The target is an S-adenosylmethionine decarboxylase proenzyme from Marinilabiliaceae, or possibly one domain of it: MKEIQHKHLPPQIFNLKAWVVLVDESQLQKIFSDILSRAGFNVLDYSSHQFPVNGFSAFWLLAESHLAIHTFTNSGWCYVELSSCNKEKAFRFKELVKEALVKVTWDDEIKCSEPNTQYS

The starting binder is a 125-residue nanobody, numbered sequentially rather than by an antibody scheme: QVQLVESGGGSVQAGGSLRLSCAASGSTLSNYNLGWFRQAPGKEREGVAALYLNDGSTYYADSVKGRFTVSLDNAKNTVYLQMNSLKPEDTALYYCAATSLSVSPTLHPLQFDYWGQGTQVTVSA

The target site includes helical residues Gln27, Lys30, Ile31, Asp34, Arg38, Glu99 and Ala100, loop residues Leu22, Leu101 and Val102, and strand residues Val21 and Lys103. The binder approaches mainly through its CDR3 loop. Every structure and effect on binding described here comes from computation, not experiment.

## Three substitutions in two loops

What happens with T28P+P105W+H108Y? The variant ranks far lower. Binder Thr28 in CDR1 has no steady target contact, while in CDR3, Pro105 grazes target Val102 and His108 hydrogen-bonds to target Asp34. No reliable pose emerges to single out a cause.

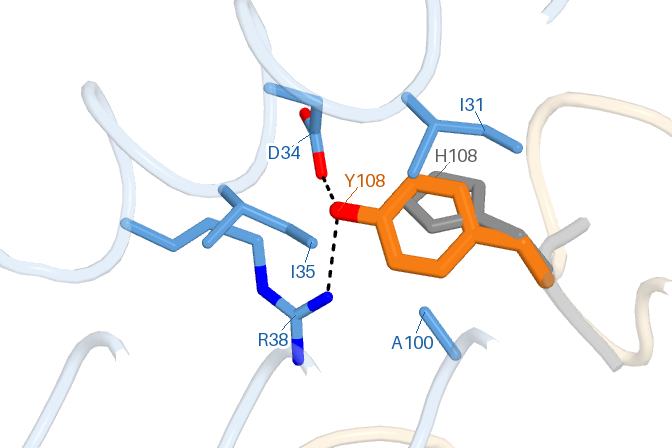
H108Y near target Ile31, Asp34 and Ala100, with the old side chain gray, the new one orange and target residues blue. Each close-up shows one of several predicted models, with close polar atoms joined by dashes; the text follows the consensus of the predictions, so the two can differ.

## Two aromatic rings

How does P105W+H108Y fare without the CDR1 substitution? It too ranks far worse, with no dependable pose. The loss therefore does not require Pro28.

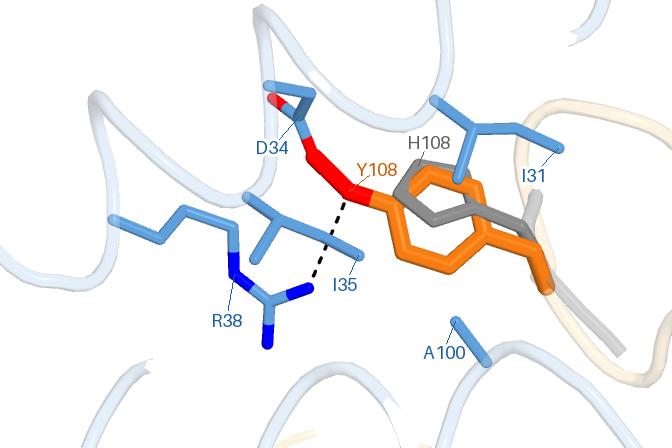
H108Y beside target Ile31, Asp34 and Arg38.

## Tyrosine alone

And H108Y by itself? Predicted affinity decreases sharply. Besides its hydrogen bond, His108 packs against target Ile31, Asp34 and Ala100. The longer tyrosine may not fit this version of the loop, though its placement is uncertain.

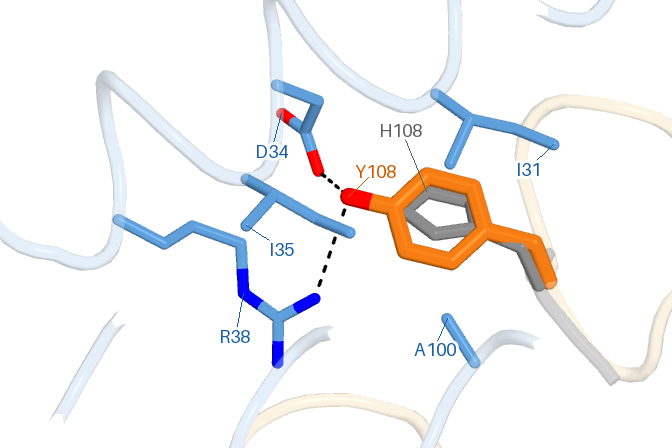
H108Y with target Ile31, Asp34 and Ala100.

## Positions 105 and 107

What does P105W+L107M do? It is predicted to destabilize the complex greatly. Binder Leu107 lies against target Val102 and forms a backbone hydrogen bond with Ala100. The variant has no trustworthy pose, so neither substitution can be blamed individually.

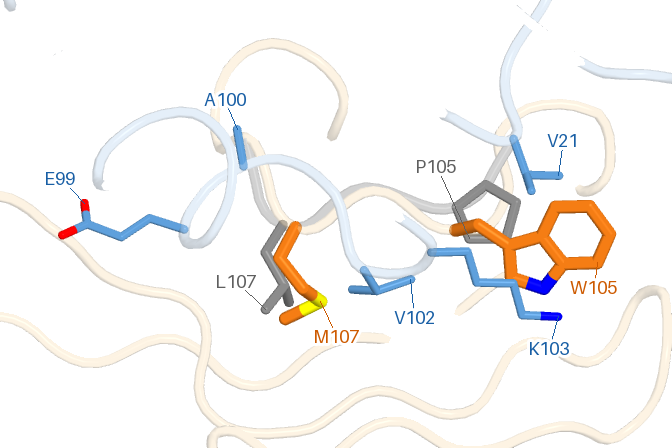
P105W+L107M near target Val21, Ala100 and Val102.

## The helix-facing stretch

How does H108Y+L110G+Q111L compare? It ranks higher and becomes the working design. Tyr108 keeps the histidine's contacts and adds a backbone hydrogen bond with target Ala100. Gly110 trades leucine's packing on target Asp34 for a backbone hydrogen bond to Lys30. Leu111 loses glutamine's hydrogen bond to target Gln27 but still packs against it and Ile31.

Elsewhere, framework Glu44 gains a salt bridge to target Arg38, and binder Thr106 eases away from Ile31. Since tyrosine alone ranks poorly, its neighbors probably matter, perhaps because glycine frees the loop to accommodate it.

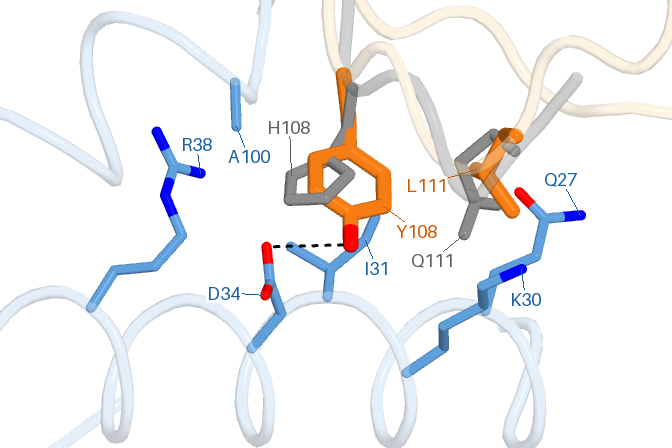
H108Y and Q111L against target Gln27, Lys30, Ile31 and Asp34.

## Polar side chains

What follows from Y59Q+Y108R+L111T? The variant is far inferior by the score and lacks a reliable pose. Binder Tyr59 in CDR2 rests on target Val102 and Lys103, while Tyr108 and Leu111 cover Ile31. Losing their nonpolar surface may outweigh any attraction between arginine and target Asp34.

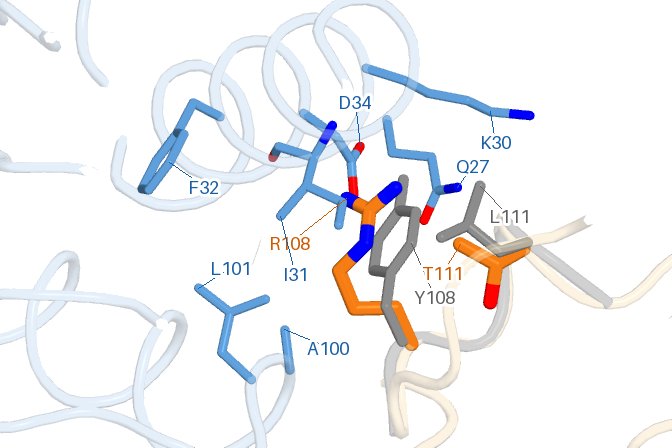
Y108R and L111T laid onto the earlier design's pose, near target Gln27, Ile31 and Asp34.

## Positions 104 and 106

What about enlarging two CDR3 residues with S104N+T106M? Predicted affinity decreases steeply. Binder Ser104 only brushes target Leu22 and Gln27, as Thr106 does Ile31 and residues 100–102. The pose becomes uncertain, hinting that light contact need not mean spare room.

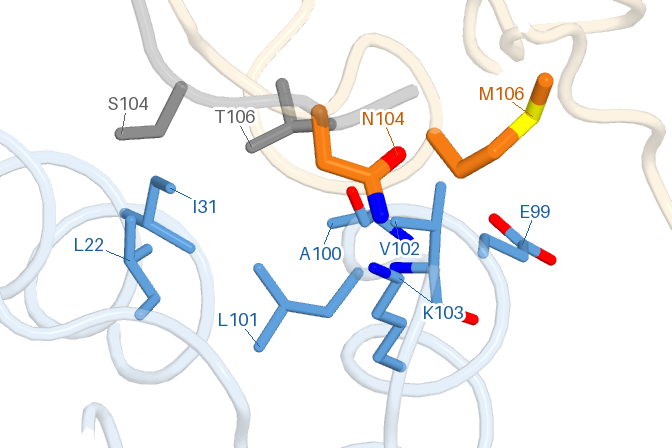
S104N+T106M laid onto the earlier design's pose, near target Leu22, Ile31 and Leu101.

## An acid in CDR2

Does D55E matter? It ranks better and joins the working design. The side chain keeps its charge and grows by one carbon, but neither version steadily touches the target, so contacts do not explain the gain.

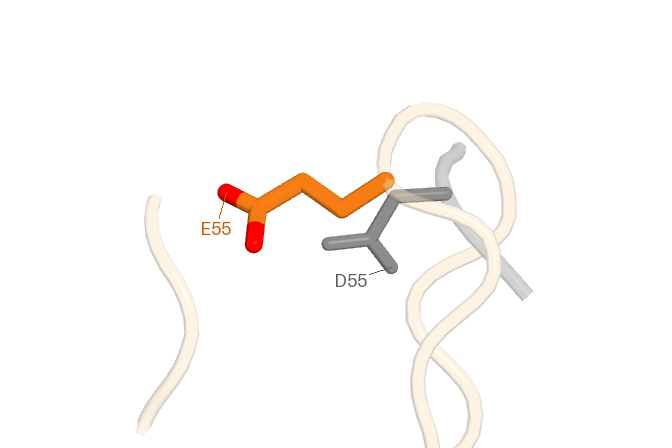
D55E, with no target residue close enough to draw.

## Two aliphatic replacements

Where does L107I+Y108M land? It ranks far lower, without a credible pose. Both original residues make backbone hydrogen bonds with target Ala100. Isoleucine branches closer to that backbone, and methionine lacks tyrosine's ring and hydroxyl, so either could disturb the fit.

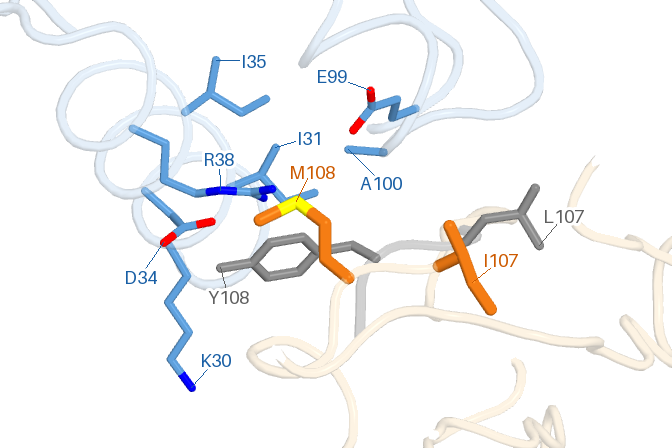
L107I+Y108M near target Ile31, Asp34 and Ala100.

## Moving the ring

What if the aromatic ring shifts one position, in S104L+L107Y+Y108N? The complex is predicted to be much less stable. Binder positions 104 and 107 gain bulk, while asparagine offers less surface for target Ile31 than Tyr108. With no firm pose, these effects cannot be separated.

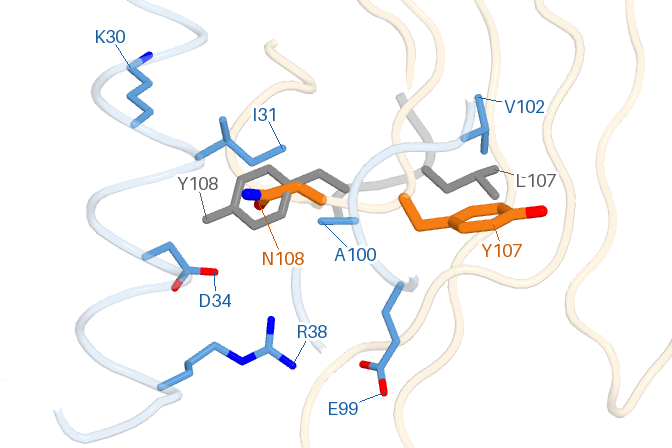
L107Y and Y108N near target Ile31, Asp34 and Val102.

## Serine and glycine

How does S104T+G110F perform? It ranks far worse and yields no dependable pose. Threonine adds a methyl group near target Gln27, while phenylalanine may restrict the backbone that lets binder Gly110 reach target Lys30.

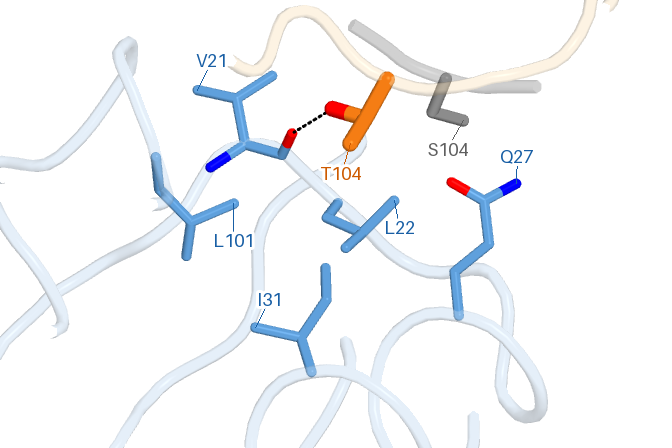
S104T beside target Leu22, Gln27 and Ile31.

## Revisiting 108 and 110

What comes of restoring two starting residues with Y108H+G110L? Predicted affinity decreases greatly. His108 still hydrogen-bonds to target Asp34 but lacks the backbone bond to Ala100, and Leu110 packs on Asp34 instead of bonding to Lys30. Binder Thr106 exchanges contact with target Leu101 for a hydrogen bond to Ala100. This supports Tyr108 and Gly110 as a pair.

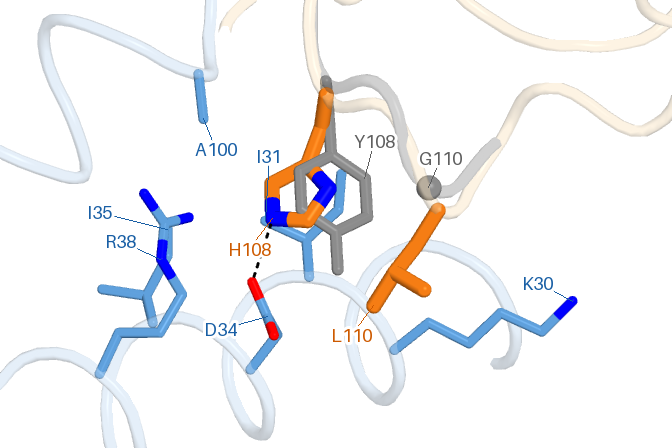
Y108H+G110L against target Lys30, Asp34 and Ala100.

## Revisiting 105 and 107

How does P105W+L107M behave in the current background? This time it is predicted to stabilize the complex, and both substitutions enter the working design. Where proline barely reached target Val102, Trp105 spreads over Val21, Val102 and Lys103. It also forms a backbone hydrogen bond with Val102, plausibly helped by the amide hydrogen that proline lacks. Met107 retains the backbone bond to target Ala100 but gives up packing on Val102.

Binder Tyr52 now meets Val102, Thr106 bonds to Ala100, and Tyr108 reaches Lys30, though its own backbone bond to Ala100 is gone. Binder Glu46 moves away from the like-charged target Glu99, while the Tyr59–Lys103 and Thr106–Leu101 contacts lapse. The pair's benefit apparently depends on the substitutions adopted since its first test.

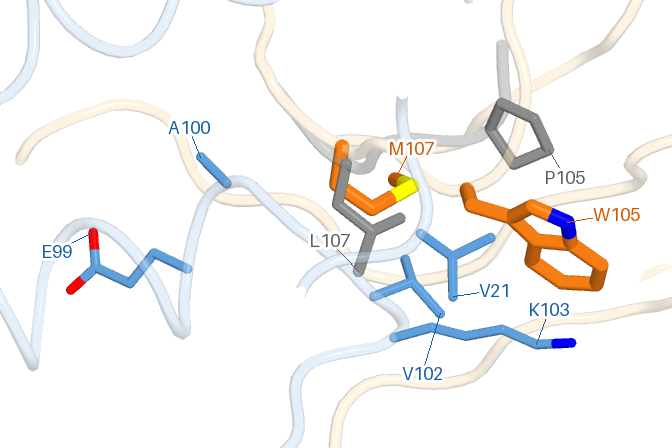
P105W+L107M against target Val21, Val102 and Lys103.

## Positions 103 and 111

What is the effect of V103S+L111Y? The variant is far inferior by the score. Binder Val103 skims target Gln27, and Leu111 packs against Gln27 and Ile31. Tyrosine might crowd that helix, but no reliable pose shows this.

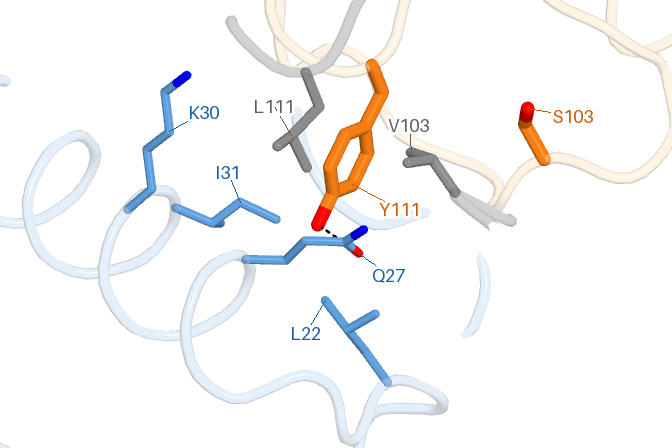
V103S+L111Y near target Gln27, Lys30 and Ile31.

## Resizing three aromatics

How about Y52W+W105F+Y108G? It ranks far lower, with an uncertain pose. Two binder rings on target Val102 change size, and glycine removes the side chain that covers Ile31 and bonds to Asp34. That removal is a plausible but unisolated cause.

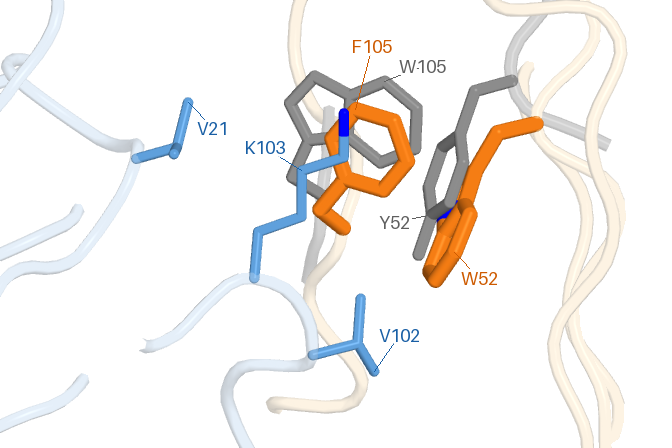
Y52W and W105F near target Val21, Val102 and Lys103.

## Serine alone

What does V103S do on its own? Predicted affinity decreases sharply. Serine loses valine's faint contact with target Gln27, although binder Glu55 gains a salt bridge to target Lys103. These contacts hardly explain so large a drop; valine may help shape CDR3.

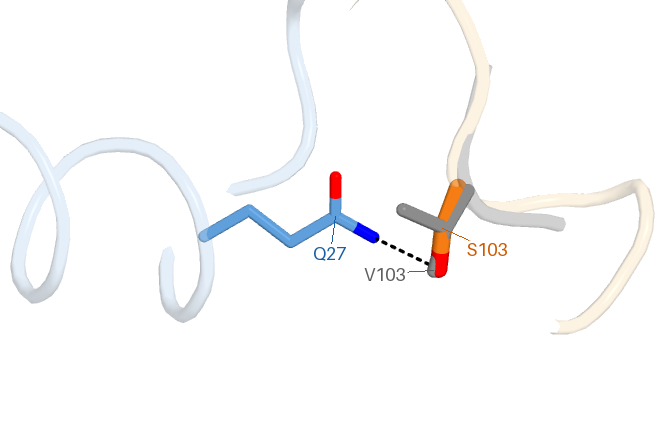
V103S beside target Gln27.

## Proline and leucine

How do the two reversions W105P+G110L fare? The variant ranks far worse and has no convincing pose. Proline cannot supply tryptophan's broad surface to target Val21, Val102 and Lys103, and leucine may disrupt the backbone contact with Lys30.

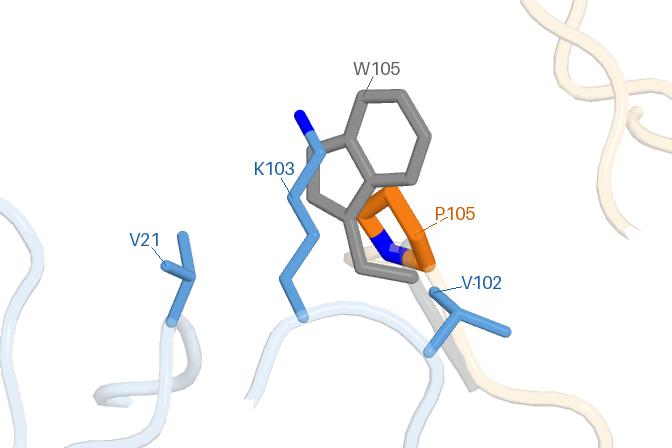
W105P near target Val21, Val102 and Lys103.

## Proline, histidine and isoleucine

What results from W105P+Y108H+L111I? It is predicted to destabilize the complex substantially. Pro105 only grazes target Val102 and Lys103, and the binder's Tyr52–Val102 and Thr106–Ala100 contacts disappear. His108 loses target Lys30 but keeps Asp34 and gains a backbone bond to Ala100, while Ile111 packs much as leucine did. Binder Glu55 pairs with target Lys103, and Glu46 again approaches Glu99. Lost packing around Val102 seems the likeliest cost.

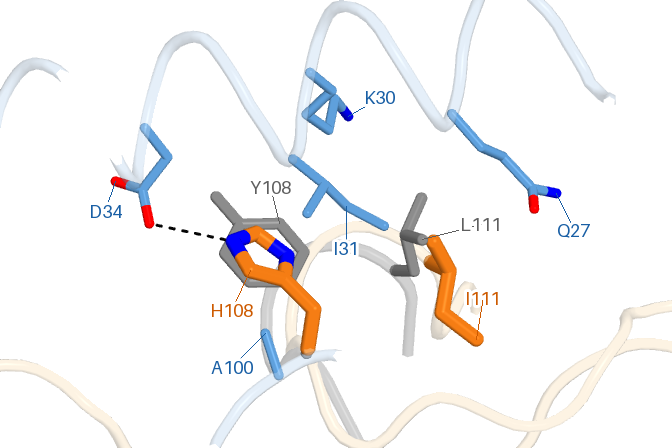
Y108H and L111I against target Gln27, Ile31 and Asp34.

## What the predictions favor

The best design carries D55E+P105W+L107M+H108Y+L110G+Q111L. It ranks far higher than the start, with moderate confidence in its predicted interface: QVQLVESGGGSVQAGGSLRLSCAASGSTLSNYNLGWFRQAPGKEREGVAALYLNEGSTYYADSVKGRFTVSLDNAKNTVYLQMNSLKPEDTALYYCAATSLSVSWTMYPGLFDYWGQGTQVTVSA

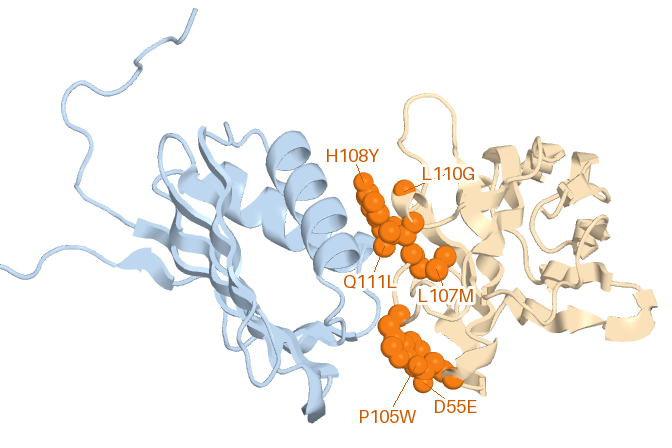
The final complex, with the target pale blue, the binder pale orange and side chains that differ from the start as orange spheres.

The predictions favor a CDR3 that covers two patches. On one, binder Trp105 lays a large ring across target Val21, Val102 and Lys103, supported by Tyr52 and Tyr59. On the other, Tyr108 combines packing on target Ile31 with a hydrogen bond to Asp34, beside a nonpolar Leu111 and a flexible Gly110.

Main-chain hydrogen bonds secure this arrangement: binder 105 to target Val102, 106 and 107 to Ala100, and 110 to Lys30. Acidic binder Glu44 complements target Arg38, although it also sits near Glu99. Glu55 is favored without an evident contact.

Avoid serine at binder 103, and be wary of extra bulk at 104, 106 or 110 and of returning to proline at 105, though these last changes are tested only in combinations. Judge substitutions in context, since Tyr108 and the Trp105–Met107 pair rank well only once other positions have changed.